Side-chain swaps in a nanobody against a Pyrobaculum HEPN protein

The target is a HEPN domain-containing protein from Pyrobaculum sp., or possibly one domain of it. The site is mostly helical, with several loop residues alongside.

Target sequence: MSCREILWKIKTLCRISCTAAQLTALLNAATAACDCPDLRQYRDYYTEAEPRQDIYTHPDAAHGLMAEVERCIQAPS

Starting nanobody: QVQLVESGGGLVQAGGSLRLSCAASGFTSSRYVMGWYRQAPGKEREFVAAILVSDGRTYYADSVKGRFTISRDNAKNTVYLQMNSLKPEDTAVYYCAVHDISSDNVEDWYSYWGQGTQVTVSS

Every structure and binding outcome described here is computed, not measured. Residues are numbered sequentially along each chain, with no antibody scheme, and swaps are always in the binder.

At the start, the binder's CDR1 and CDR2 loops meet target Arg15, Ile16, Ser17 and Asp54. CDR3 covers target Leu13, Gln22, Leu26 and their neighbours, while the framework rests against target Trp8. This nanobody is the initial baseline, the best design so far, on which each new one is built and judged.

The first design, His99Leu/Ile101Thr/Glu107Asp, gives a predicted loss. In the baseline, binder His99 and Ile101 both lie against target Leu13, and binder Glu107 reaches target Met1. The variant cannot be placed reliably, so its contacts are unknown and no single swap can be blamed.

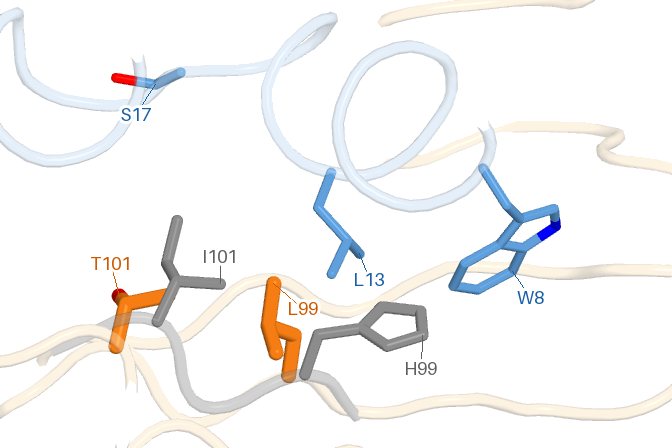
His99Leu/Ile101Thr is laid onto the baseline pose, with old side chains gray, new ones orange, and target Trp8, Leu13 and Ser17 blue. Throughout, dashed lines are the polar contacts of just the one model drawn; the text follows the consensus of the predictions, so the two can differ.

Leu52Phe/Asp104Asn also brings a predicted loss. Binder Leu52 only grazes target Ile16 and Ser17, and phenylalanine adds bulk there. Asparagine removes the charge that pairs binder Asp104 with target Arg52. Either could matter, but the model offers no dependable arrangement to inspect.

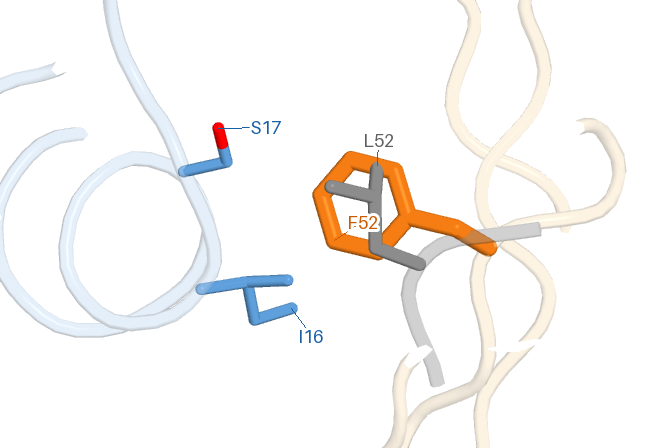
Leu52Phe appears beside target Ile16 and Ser17.

With His99Phe/Asp104Asn/Trp109Phe, the prediction is a loss. The same charge goes, and a smaller ring replaces binder Trp109, which spans target Leu13, Cys14, Gln22 and Leu26. Reduced coverage is a possible cause, though the variant's placement is uncertain.

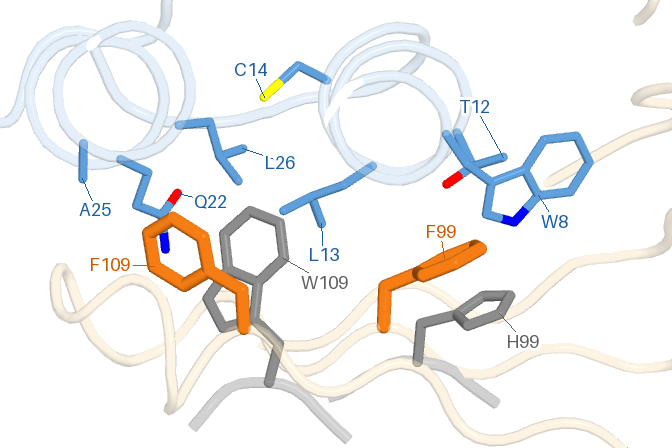
Trp109Phe and His99Phe are shown with target residues including Trp8, Leu13 and Leu26.

Arg31Asn/Tyr59Lys/His99Lys comes out as a predicted loss. It replaces the binder's hydrogen-bonding partners for target Ser17 and Arg15, and puts a charge where histidine met target Trp8 and Leu13. Burying lysine is generally costly, but without a reliable pose that explanation is a guess.

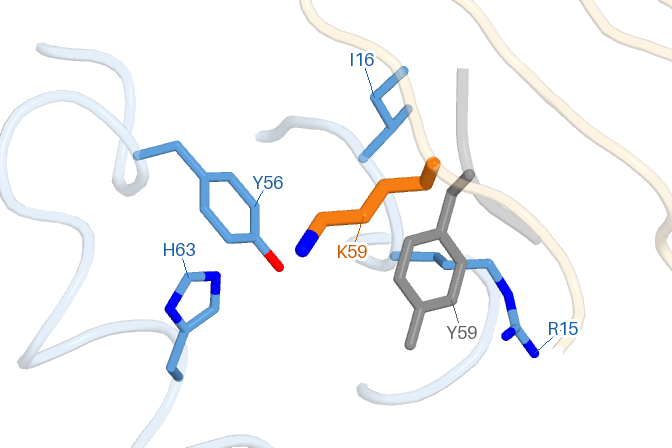
Tyr59Lys is drawn with target Arg15, Ile16, Tyr56 and His63.

A predicted loss follows Val33Ile/Tyr59Ile/Ile101Tyr. Binder Val33 and Tyr59 both touch target Ile16 in the baseline, and binder Ile101 touches target Leu13. All three side chains change shape at once, and the complex is too uncertain to show which matters.

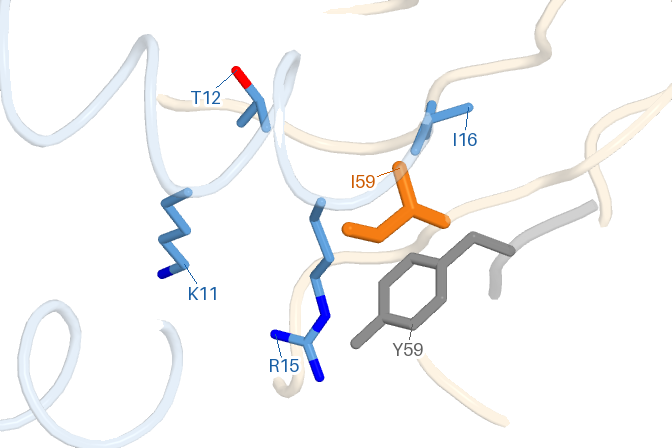
Tyr59Ile is shown near target Lys11, Thr12, Arg15 and Ile16.

Leu52Asn/Trp109Ser yields a predicted loss. Serine is too small to replace the broad contact of binder Trp109 around target Leu13 and Leu26, and asparagine brings a polar group near target Ile16. Both are plausible costs, although no trustworthy pose emerges.

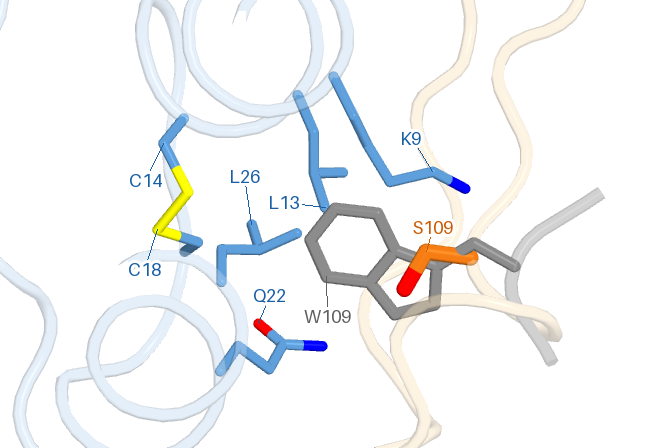
Trp109Ser appears among target residues including Leu13, Gln22 and Leu26.

Ile101Val leaves the prediction about level, and the starting nanobody remains the baseline. Binder Ile101 contacts target Leu13 and makes a backbone hydrogen bond to target Gln22. Valine is one carbon smaller but still branched and nonpolar, which may explain the tolerance, though its own contacts cannot be assigned.

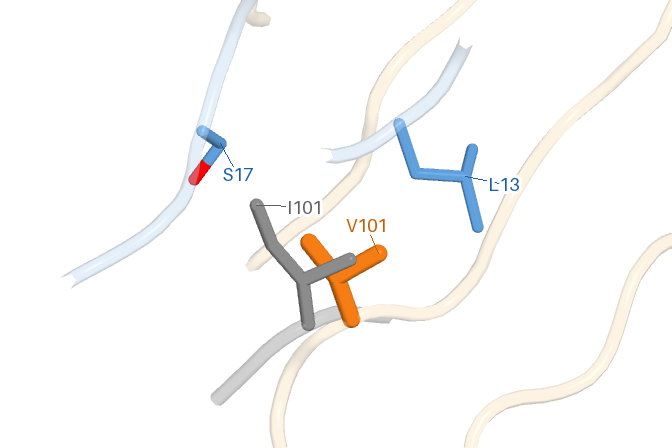
Ile101Val is drawn beside target Leu13 and Ser17.

Leu52Ala produces a large predicted gain and becomes the baseline. Where leucine only brushed target Ile16, alanine packs against it. Binder Arg57 also gains contact with that residue, and binder Ile101 with target Ser17, while binder Ala50 and Trp109 lose target Ile16 and Cys14, respectively. A smaller side chain may let CDR2 settle closer. One apparent cost is that binder Asp55 now lies near the like charge of target Asp54.

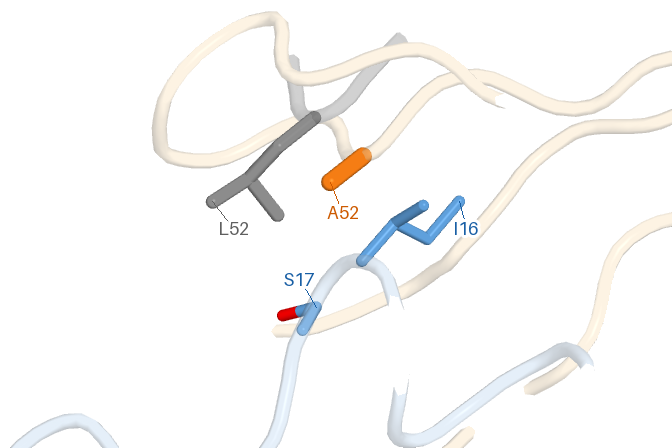
Leu52Ala is shown with target Ile16 and Ser17.

For Arg57Ser, the result is a predicted loss. Binder Arg57 forms a salt bridge with target Asp54, lies against target Ile16 and Tyr56, and hydrogen-bonds to the backbone of that isoleucine. Serine hardly reaches the target. The close approach of the two aspartates disappears too, but that relief apparently cannot repay the lost contacts.

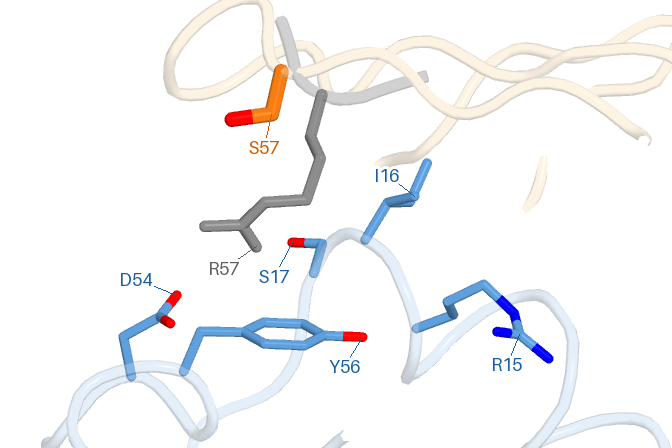
Arg57Ser appears with target residues including Ile16, Asp54 and Tyr56.

Tyr59Asp makes little predicted difference and is not kept. Tyrosine rests on target Arg15 and Ile16, whereas aspartate forms a salt bridge with the former and still touches the latter. Contacts also appear elsewhere, including binder Tyr37 with target Thr12. The new interactions may merely offset the missing ring and the cost of stripping water from a charge.

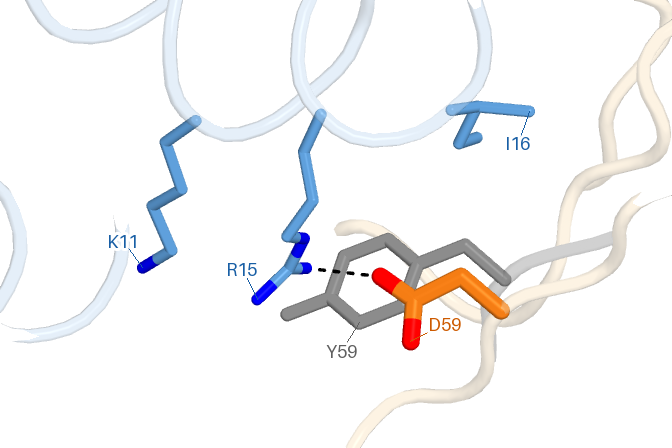
Tyr59Asp is drawn near target Lys11, Arg15 and Ile16.

Ile101Asp/Val106Tyr causes a large predicted loss. One swap puts a charge on the side chain that lay against target Ser17. The other enlarges the residue facing target Gln22, Ala25 and Leu26. The model cannot place this variant with confidence, and the two effects cannot be separated.

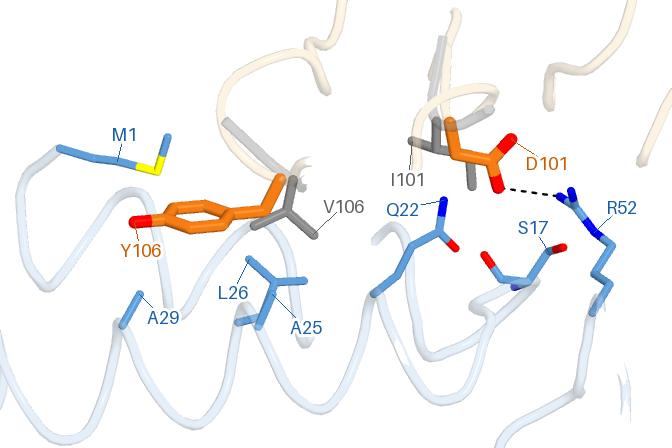
Val106Tyr and Ile101Asp are shown with target residues including Ser17, Gln22, Ala25 and Leu26.

The prediction for His99Phe/Ile101Thr/Trp109Tyr is a large loss. Threonine adds polarity beside target Ser17, while the two ring swaps alter the binder's cover over target Leu13. No reliable complex emerges, so the contacts do not identify a cause.

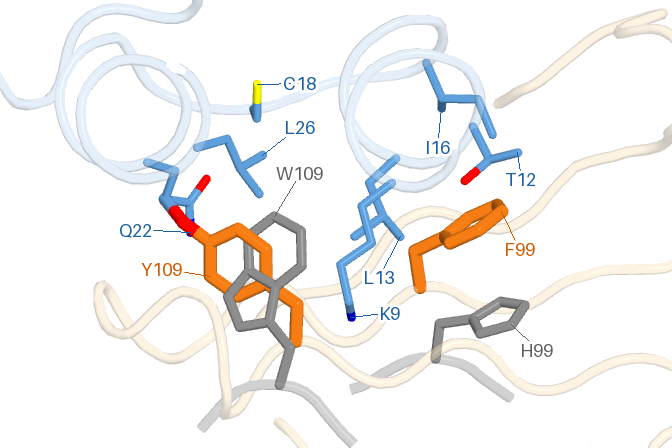
Trp109Tyr and His99Phe appear with target residues including Lys9, Leu13 and Leu26.

Asp55Leu/His99Phe delivers a large predicted gain, and both swaps join Leu52Ala in the baseline. Leucine removes the negative charge near target Asp54 and rests on target Ser17. Phenylalanine keeps histidine's contact with target Leu13 but not Trp8. Binder Tyr59 trades target Ile16 for Lys11, and binder Trp109 picks up target Cys18. Relief of repulsion is an appealing explanation, but neither swap is tested alone. His99Phe also appeared in two losing designs, a reminder that a combination's result does not apply to each member.

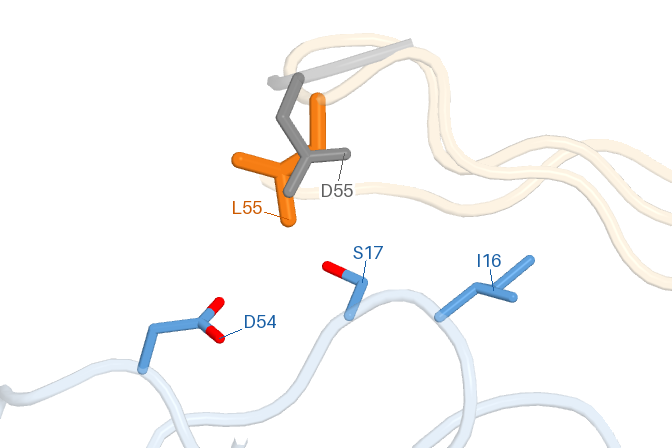
Asp55Leu is drawn with target Ile16, Ser17 and Asp54.

On its own, Ile101Thr gives a large predicted loss. The backbone hydrogen bond to target Gln22 survives, but the packing on target Ser17 goes, as does the contact of binder Trp109 with target Cys18. Threonine is shaped like valine, which an earlier baseline tolerated, so its hydroxyl group is a likelier problem than its size.

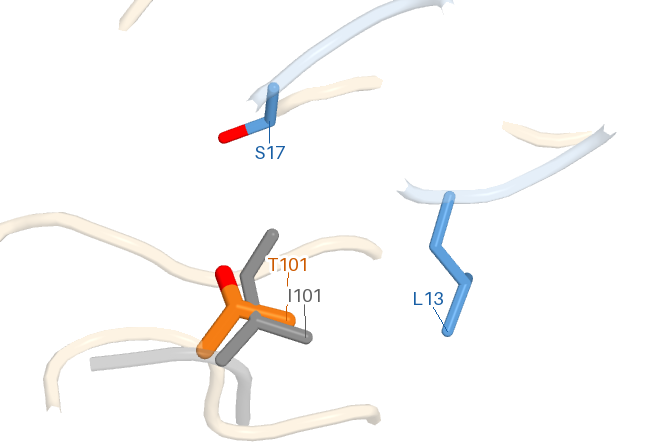
Ile101Thr appears beside target Leu13 and Ser17.

Arg31Lys/Ala50Val/Val106Trp brings a predicted gain, and all three swaps are carried forward. Binder Lys31 packs on target Ser17, where arginine made a hydrogen bond, and bonds to target Gln22 instead. Binder Val50 reaches target Ile16, which alanine only skimmed. Binder Trp106 gives up valine's contact with target Gln22 but spreads across target Met1, Lys9, Ala25, Leu26 and Ala29, adding a hydrogen bond to the Ala25 backbone. Binder Phe47 also gains target Trp8. Broader coverage probably helps, though the credit belongs to the set.

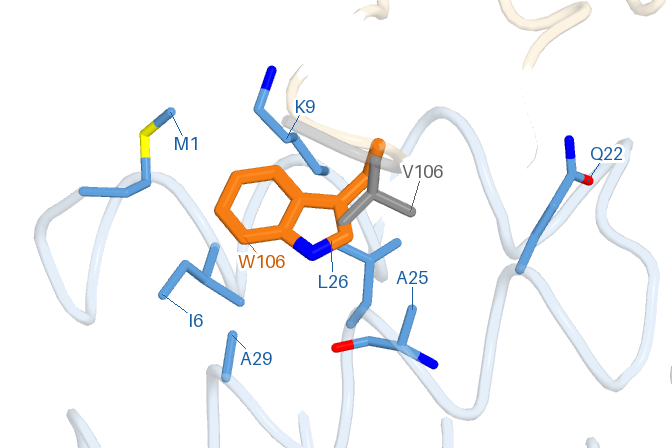
Val106Trp is shown among target residues including Met1, Lys9, Ala25, Leu26 and Ala29.

A large predicted loss comes with Lys31Tyr/Val33Met/Ile51Thr. Tyrosine holds no stable contact where lysine met target Ser17 and Gln22. Methionine keeps valine's contacts with target Leu13 and Ile16 and adds Ser17, while binder position 51 stays marginal. Binder Arg57 and Trp109 lose target Tyr56 and Cys18, respectively, which suggests that the disturbance spreads beyond the swapped residues.

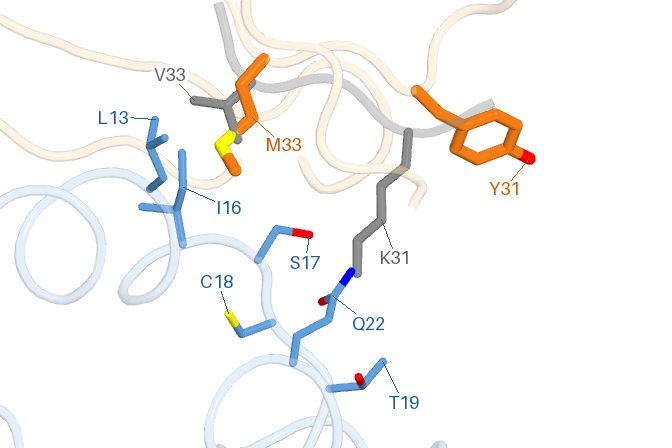
Val33Met and Lys31Tyr are drawn with target residues including Leu13, Ile16, Ser17 and Gln22.

Arg57Lys/Phe99Leu/Ile101Leu results in a large predicted loss. The original side chains meet target Asp54, Leu13 and Ser17, respectively. Each swap preserves charge or nonpolar character, so shape may matter at one or more of these positions, but there is no dependable pose to show where.

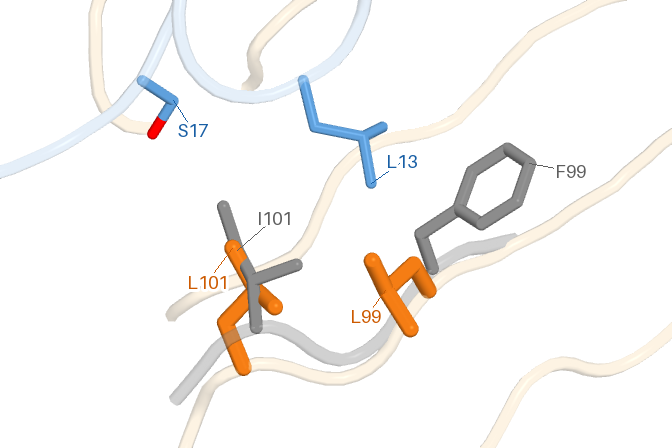
Ile101Leu and Phe99Leu are laid onto the baseline pose near target Leu13 and Ser17.

With Ser102Thr, the prediction is essentially unchanged and the baseline stands. Both side chains only graze target Gln22, so the added methyl group seems to have little to act on.

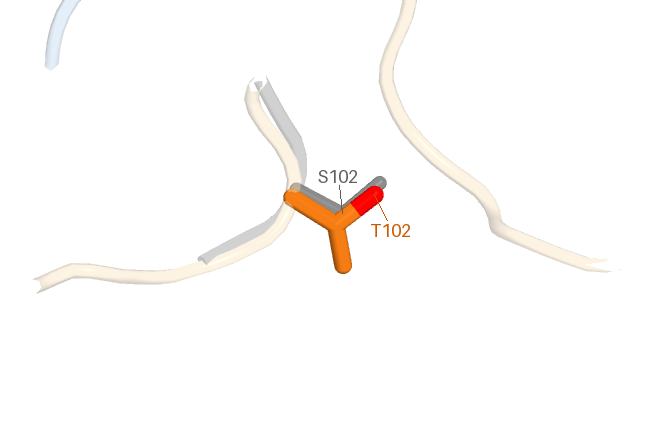
Ser102Thr is shown with no target residue close enough to draw.

The best design overall carries Arg31Lys/Ala50Val/Leu52Ala/Asp55Leu/His99Phe/Val106Trp. It shows a large predicted gain over the start, and its interface is modelled with confidence.

Final sequence: QVQLVESGGGLVQAGGSLRLSCAASGFTSSKYVMGWYRQAPGKEREFVAVIAVSLGRTYYADSVKGRFTISRDNAKNTVYLQMNSLKPEDTAVYYCAVFDISSDNWEDWYSYWGQGTQVTVSS

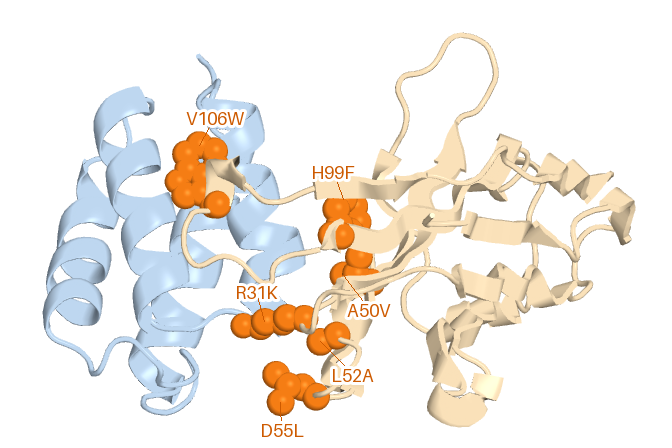
The whole final complex shows the target in pale blue, the binder in pale orange and the side chains that differ from the start as orange spheres.

The predictions favor a binder that fits closely around target Leu13, Ile16 and Ser17. The clearest evidence comes from single swaps in the binder: a small alanine at 52, a long, positive arginine at 57 to reach target Asp54, and a branched nonpolar residue at 101. Binder position 59 tolerates aspartate and 102 tolerates threonine, without predicted benefit.

With less certainty about each residue, the predictions favor binder Lys31 near target Gln22, Val50 on target Ile16, uncharged Leu55 by target Ser17 and Phe99 on target Leu13. They also favor broad tryptophan rings at binder positions 106 and 109, around target Leu26. They argue against shortening binder Arg57 or making position 101 polar and, more tentatively, against shrinking binder Trp109, adding bulk at 52 or leaving a negative charge beside target Asp54.